A glutamate set among hydrophobic side chains marks this site on the target, an ABM domain-containing protein from Actinomycetes. The binder is a nanobody (VHH), and residues are numbered sequentially along each chain rather than by an antibody scheme.

Target sequence: MAEEIIVSGWMDYEPGDRHTMLAALVELGRRTREEEPGCLDYAMTADPTDERRIRVYEHWTSRQALDEHFATPHIKDFRTAVAGLTRVRVSLTAHTVAASHPMR

Starting nanobody: QVQLVESGGGMVQPGGSLRLSCAASGFSFSFYDMSWVRRAPGKGPEWVSTIFEYLMLPSYADSVKGRFTISRDNAKNTLYLQMNSLKPEDTALYYCATGNSEDADEPTHWGQGTQVTVSS

Folding the sequences together gives this model.
Amino acid sequence: MAEEIIVSGWMDYEPGDRHTMLAALVELGRRTREEEPGCLDYAMTADPTDERRIRVYEHWTSRQALDEHFATPHIKDFRTAVAGLTRVRVSLTAHTVAASHPMR
Amino acid sequence: QVQLVESGGGMVQPGGSLRLSCAASGFSFSFYDMSWVRRAPGKGPEWVSTIFEYLMLPSYADSVKGRFTISRDNAKNTLYLQMNSLKPEDTALYYCATGNSEDADEPTHWGQGTQVTVSS
Repeated sequence: MAEEIIVSGWMDYEPGDRHTMLAALVELGRRTREEEPGCLDYAMTADPTDERRIRVYEHWTSRQALDEHFATPHIKDFRTAVAGLTRVRVSLTAHTVAASHPMR
Repeated sequence: QVQLVESGGGMVQPGGSLRLSCAASGFSFSFYDMSWVRRAPGKGPEWVSTIFEYLMLPSYADSVKGRFTISRDNAKNTLYLQMNSLKPEDTALYYCATGNSEDADEPTHWGQGTQVTVSS
């Protein structure tokens, strides 16, 4: 059984660029959740304490599912939409999930 | 053994275009951020562009933004730089490098470079 992957962290953009990036990420996320069965969760949100920061959370059934995500038409469309933006800083990690259990 | 081989350089007039390629081998290309760095005559390295593994997001130096487009083909282990609206100040030896060379701290491997010359 393939191990699940969680991608988490943040990306910083200038505040005006953050708005544009988030709009593109909302559309990317919609298509990702609708079209990719390997996507268990896909969430990109504005950090309420830092106007530059986008918080990233993704959950995939496998590394292969994550790799296939990068080759999709909606990723190509996303890259075109954001080609002019400059990422200021980034801290992102892909974690291989060893175990999971629900919390209440 | 990591190997990076640049090609596609040449001489063009101002306003012209060139497309650079970098053939990569000896490592898992799709796992790495990849960068273009250039060195003008008599100057040190200048970061040009990085394409990240994550979402294949591009980043550009201000001096090339809007004119250059970085891309990658992970199936062919190849990095590209499309250079449009070239200017004499773009004249340089262009290197392909592993990692995000914007940080300047950690290019781990470099190619031999390909020469771009922009002049009348």

The glutamate, target Glu58, lies on a strand and forms a hydrogen bond with Tyr54 in the nanobody's CDR2. Neighbouring CDR2 residues meet the target's helices, and nanobody Glu53 forms a salt bridge with target Arg63. All structures and binding effects here come from computation, not experiment. Each variant is made from, and compared with, the best design so far, called the template.

## Variant 1: L55M

Leu55 in CDR2 rests against Leu28, Phe70, Ile75 and Phe78 on the target's helices. With methionine there, predicted binding is stronger, and the variant becomes the template. Met55 keeps these partners except Phe70, and its backbone forms a hydrogen bond with target Arg79. An unbranched side chain may let the loop settle more comfortably.

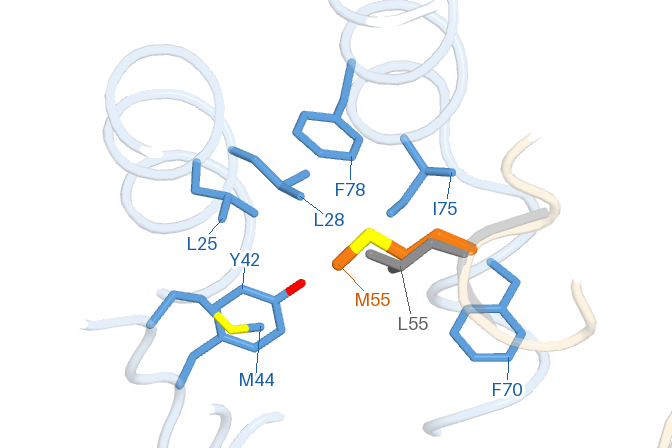
L55M, with the old side chain in gray, the new one in orange and target residues, including Leu28, Phe70, Ile75 and Phe78, in blue. Throughout, dashed lines are the polar contacts of just the one model drawn; the text goes by what most predictions agree on, which may be fewer bonds.

## Variant 2: P58T

Pro58 in CDR2 has no lasting contact with the target. The modelled interface improves with threonine, and the mutation is carried forward. Thr58 only grazes target Leu85, Thr86 and Val88, but the nanobody repositions. Its Phe52 moves from target Arg87 to Val88 and Arg89, its framework Trp47 takes up Arg87, and its Phe31 leaves target Arg63. Removing proline's backbone constraint plausibly permits this rearrangement.

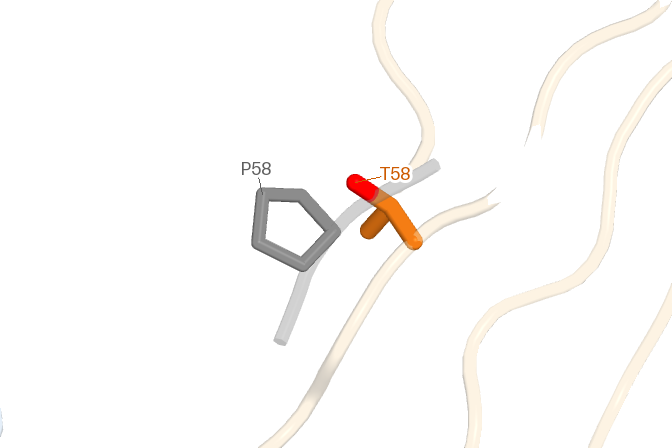
P58T, with no target residue near enough to be drawn.

## Variant 3: Y54H, M55E, L57W

In the template's CDR2, Tyr54 bonds to target Glu58 amid Met11, Phe70 and Leu92. Met55 lies against the target's helices, now including Phe70, and Leu57 skims a hydrophobic patch around target Met21. Predicted binding is far weaker, and the template stands. The variant cannot be placed reliably. A charge among the hydrophobic partners of position 55 is one possible cause, but the three effects are not separated here.

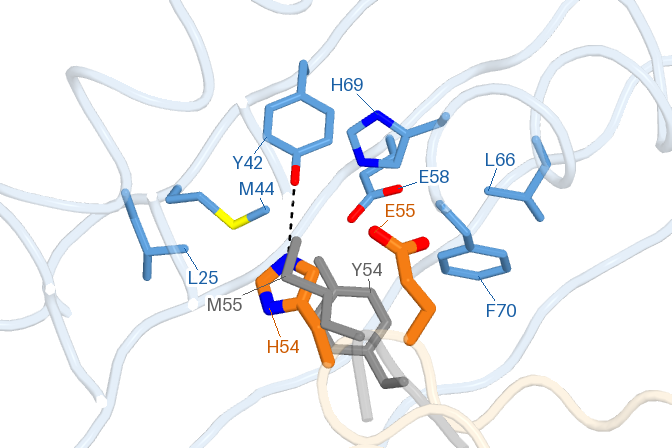
Y54H and M55E near target Tyr42, Met44, Glu58 and Phe70.

## Variant 4: F52M, M56Q, D103F

In CDR2, Phe52 contacts target Val88, Arg89 and Val90, and Met56 contacts target Arg79. Asp103 in CDR3 forms a salt bridge with target Arg89. Predicted binding is essentially unchanged, so the template is kept. Met52 meets target Arg87 and Val90, Gln56 retains Arg79, and Phe103 lies on Val88 and Arg89. Nanobody Trp47 loses target Arg87, while nanobody Ser59 trades Val88 for a hydrogen bond to that arginine. A new salt bridge from nanobody Asp105 to Arg89 may offset the one removed.

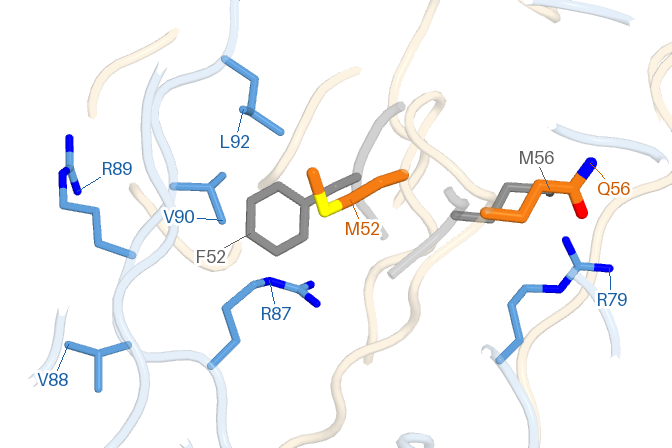
F52M and M56Q with target Arg79, Arg87, Val88, Arg89 and Val90.

## Variant 5: D103Y

This mutation removes the CDR3 carboxylate paired with target Arg89. By the model, the variant is less likely to bind, and it is set aside. Tyr103 still touches Arg89, but the salt bridge is gone, as is the contact of nanobody Trp47 with target Arg87. No substitute bridge appears, unlike in variant 4, which suggests that an aromatic contact alone does not replace the charge pair.

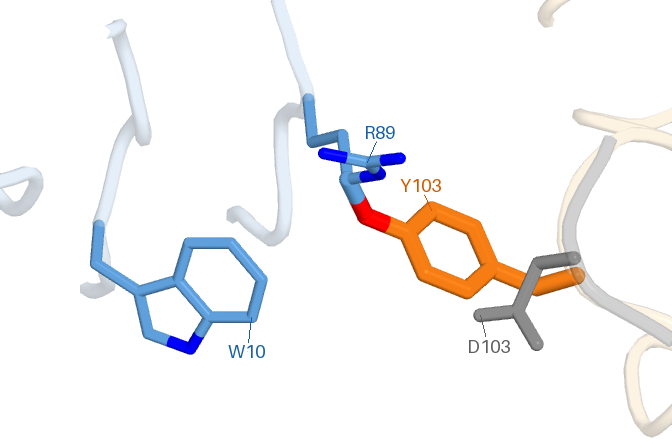
D103Y beside target Trp10 and Arg89.

## Variant 6: M55L, M56W, S59T

Within CDR2, Met55 contacts the hydrophobic helix residues, Met56 leans on target Arg79, and Ser59 bonds to the backbone of target Val88. The modelled interface deteriorates, and the template stays. Leu55 loses target Leu28 and Ile75, Trp56 adds target Phe70 and Ala71, and Thr59 makes no persistent contact. The nanobody also shifts, reversing the contact changes of its Phe31, Trp47 and Phe52 seen in variant 2. That reversal may contribute, although no single mutation can be blamed.

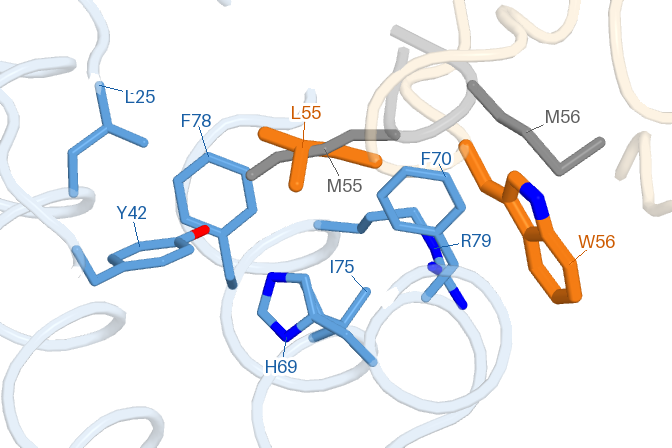
M55L and M56W among target Phe70, Ile75, Phe78 and Arg79.

## Variant 7: Y54V

Tyr54 in CDR2 lies against target Met11, Phe70 and Leu92 while bonding to Glu58. Valine makes predicted binding much weaker and is not retained. No dependable binding geometry emerges. Although hydrophobic, valine is probably too short to fill the space, and its side chain cannot form a hydrogen bond.

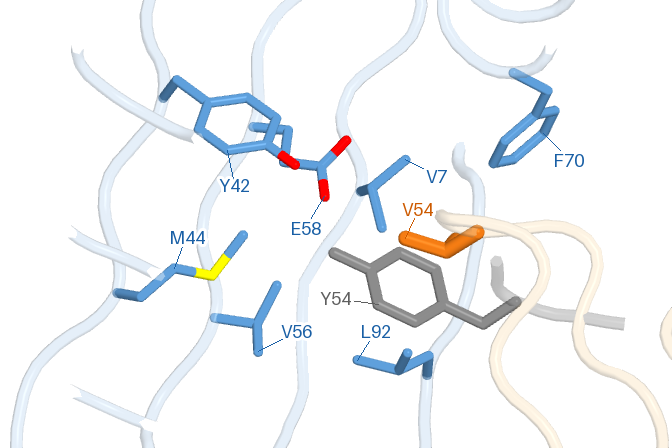
Y54V with target Val7, Glu58, Phe70 and Leu92.

## Variant 8: E102S

Glu102 in CDR3 forms a salt bridge with target Arg87. The modelled interface deteriorates sharply with serine, leaving the template in place. Ser102 merely brushes target Val88 and Arg89. Nanobody Trp47 and Phe52 lose target Arg87 and Arg89, respectively, and the backbone hydrogen bond between framework Tyr60 and target Thr86 disappears. The charge pair seems to support contacts along this whole target segment.

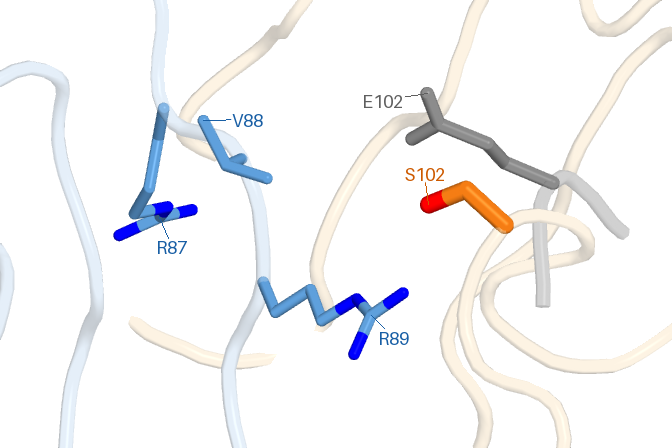
E102S next to target Arg87, Val88 and Arg89.

## Variant 9: E102W

Tryptophan replaces the same CDR3 glutamate, the partner of target Arg87. The model rates this variant far less likely to bind, and it is dropped. Its position on the target is uncertain. Since both a small and a large neutral residue fare badly, the missing negative charge is the likeliest shared cause.

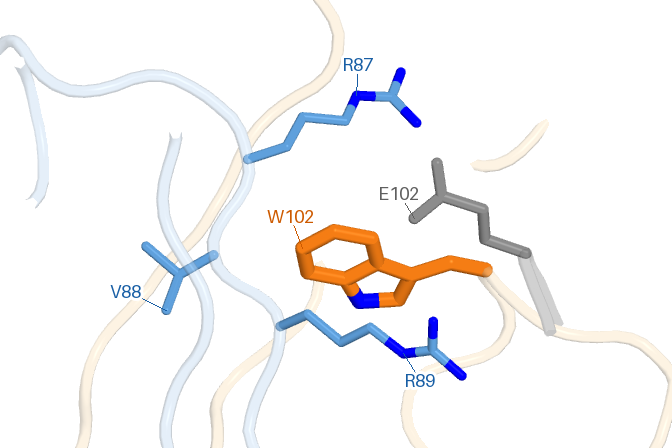
E102W with target Arg87, Val88 and Arg89.

## Variant 10: F52I

The ring of Phe52 in CDR2 covers target Val88, Arg89 and Val90. Predicted binding is far weaker with isoleucine, so phenylalanine stays. The complex is too uncertain to assign contacts. Hydrophobicity alone appears insufficient, and branching near the backbone may fit this surface poorly.

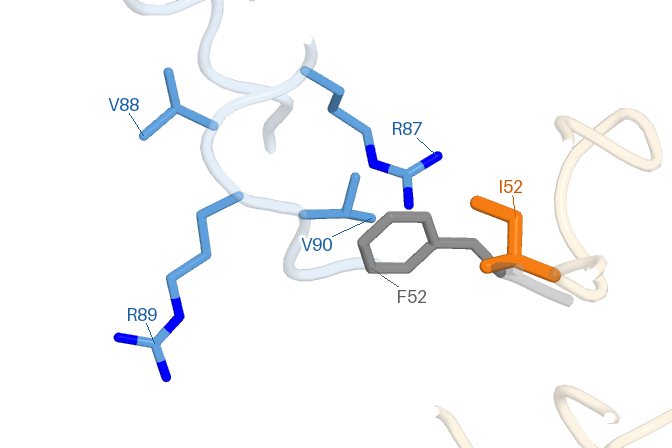
F52I alongside target Arg87, Val88, Arg89 and Val90.

## Variant 11: Y54Q, M55L, M56Q

These consecutive CDR2 positions contact the target's Glu58 pocket, its hydrophobic helix residues and its Arg79, respectively. The modelled interface deteriorates severely, and none of the mutations is kept. No clear placement is found. Glutamine can form hydrogen bonds but lacks tyrosine's ring and reach, so Y54Q is a reasonable suspect, though it is not tested alone.

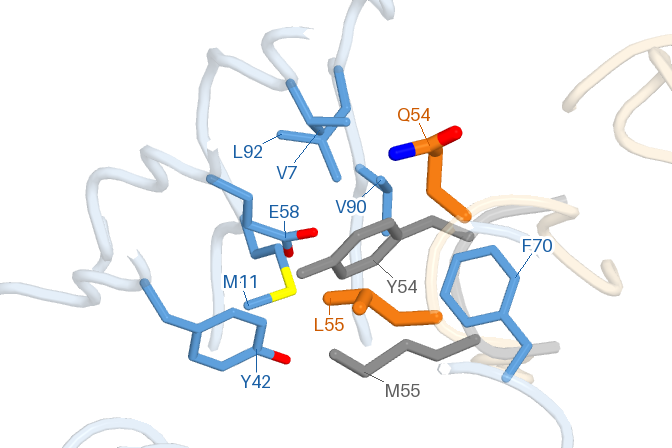
Y54Q and M55L, overlaid on the template's pose, near target Met11, Glu58, Phe70 and Leu92.

## Variant 12: Y54H

Histidine replaces the CDR2 tyrosine bonded to target Glu58, this time with no accompanying mutation. Predicted binding is much weaker, and the template is unchanged. The model settles on no trustworthy arrangement. The smaller, more polar ring probably cannot both reach the glutamate and fill its hydrophobic surroundings. This mutation alone could account for the result of variant 3.

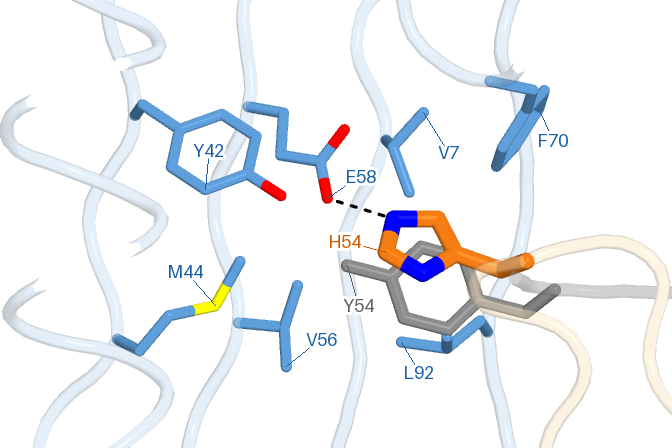
Y54H among target Tyr42, Glu58, Phe70 and Leu92.

## Variant 13: T58N

Thr58 in CDR2 makes only glancing contact with target Leu85, Thr86 and Val88. With asparagine, the nanobody is far less likely to bind, by the model, and threonine is retained. No well-defined complex results. The light contacts do not explain so large a loss, which may instead reflect loop shape.

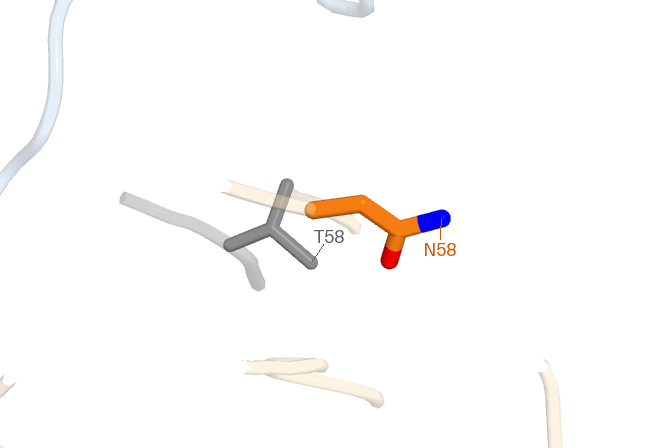
T58N, with no target residue within drawing distance.

## Variant 14: L57K

Leu57 in CDR2 lightly touches target Met11, Tyr13, Met21, Phe78, Val88 and Val90. The modelled interface deteriorates greatly, and lysine is rejected. The new contacts cannot be established. These neighbours are largely nonpolar, so a lysine would probably shed water without gaining a partner for its charge.

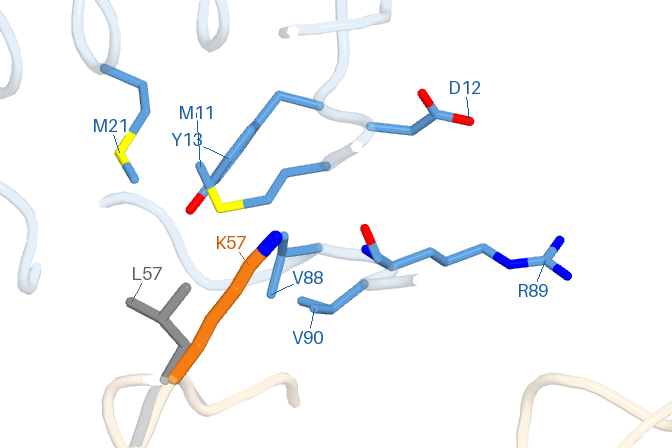
L57K, superimposed on the template's pose, with target Met11, Tyr13, Met21, Val88 and Val90.

## Variant 15: F52W

This mutation enlarges the CDR2 ring that sits on target Val88, Arg89 and Val90. Predicted binding is far weaker, and the template holds. The variant has no reliable orientation. Together with the isoleucine result and the tolerance of flexible methionine in variant 4, this suggests a position sensitive to shape.

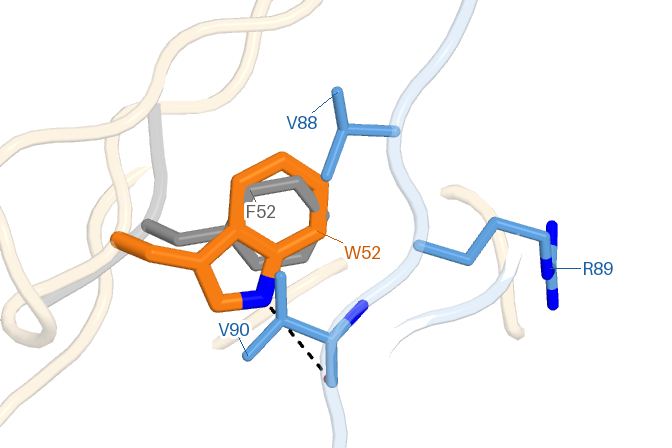
F52W beside target Val88, Arg89 and Val90.

## Variant 16: Y54W, T58N, S59N

In CDR2, Tyr54 bonds to target Glu58, Thr58 skirts the target loop around Thr86, and Ser59 bonds to the backbone of target Val88. The combination is much less likely to bind, by the model, and is discarded. Its binding mode is unresolved. Because T58N alone causes a large loss, little can be concluded about the other two mutations.

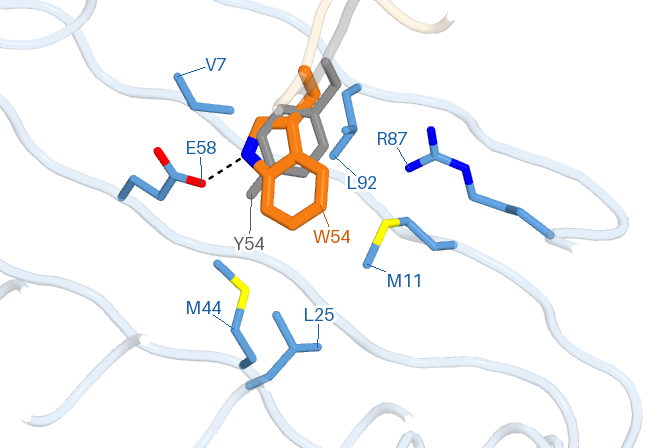
Y54W near target Met11, Met44, Glu58 and Leu92.

## Variant 17: F52L, M55G, T108D

Phe52 and Met55 in CDR2 contact the target's Val88 to Val90 segment and its helices, respectively, whereas Thr108 in CDR3 has no regular partner. The modelled interface deteriorates steeply, and the template remains. No credible placement is obtained. Losing the Phe52 ring or the Met55 side chain could remove needed hydrophobic contact, but the contributions cannot be separated.

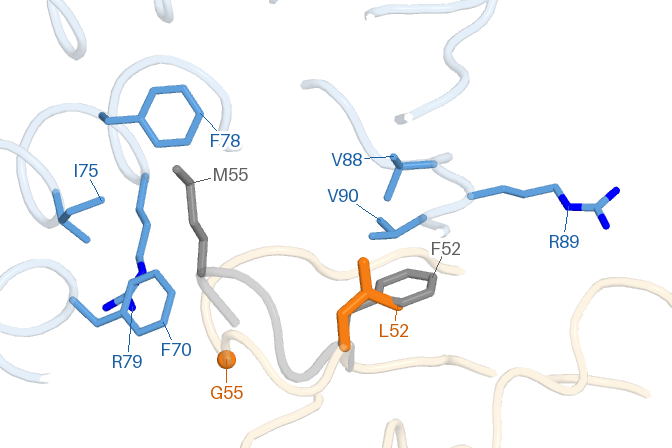
M55G and F52L, laid over the template's pose, with target Phe70, Ile75, Phe78, Val88 and Val90.

## Variant 18: S28D, F31Y, M56G

Ser28 and Phe31 in CDR1 make no sustained contact with the target, while Met56 in CDR2 rests on target Arg79. Predicted binding is stronger, and the variant becomes the template. Tyr31 now lies against target Arg63, Asp28 has no consistent partner, and Gly56 scarcely reaches Arg79. Nanobody Phe52 loses target Arg89, and Met55 loses target Phe70. The tyrosine contact or a more flexible CDR2 may supply the gain, but no mutation is isolated.

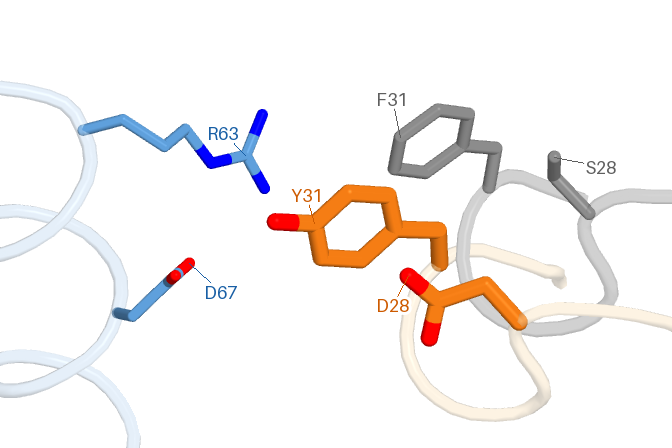
F31Y and S28D with target Arg63 and Asp67.

## The resulting design

Variant 18 is the best design overall, carrying S28D, F31Y, L55M, M56G and P58T. Its predicted binding is far stronger than that of the starting nanobody, and its interface is modelled with moderate confidence.

Final nanobody: QVQLVESGGGMVQPGGSLRLSCAASGFDFSYYDMSWVRRAPGKGPEWVSTIFEYMGLTSYADSVKGRFTISRDNAKNTLYLQMNSLKPEDTALYYCATGNSEDADEPTHWGQGTQVTVSS

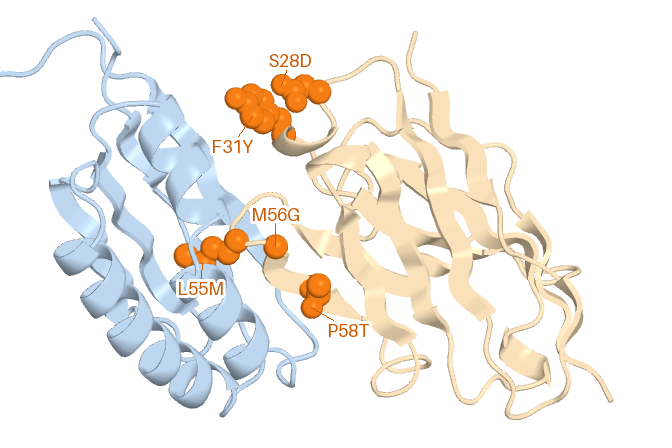
The whole final complex, with the target in pale blue, the nanobody in pale orange and side chains that differ from the start as orange spheres.

The predictions favor a CDR2 that matches the target's hydrophobic surface: tyrosine at 54 to reach target Glu58, methionine at 55 against the helices, phenylalanine at 52 on target Val88 and Val90, and leucine at 57 by target Met21. Threonine is preferred at 58 despite making little contact, and position 56 can be as small as glycine, at least alongside the CDR1 mutations.

Around this core, they favor acidic residues at nanobody positions 102 and 103, facing target Arg87 and Arg89. Nanobody Ser59 and Tyr60 hold the target backbone at Val88 and Thr86, while nanobody Glu53 and Tyr31 engage target Arg63. The predictions argue against smaller residues at 54, isoleucine or tryptophan at 52, lysine at 57, asparagine or proline at 58, and uncompensated loss of the negative charge at 102 or 103.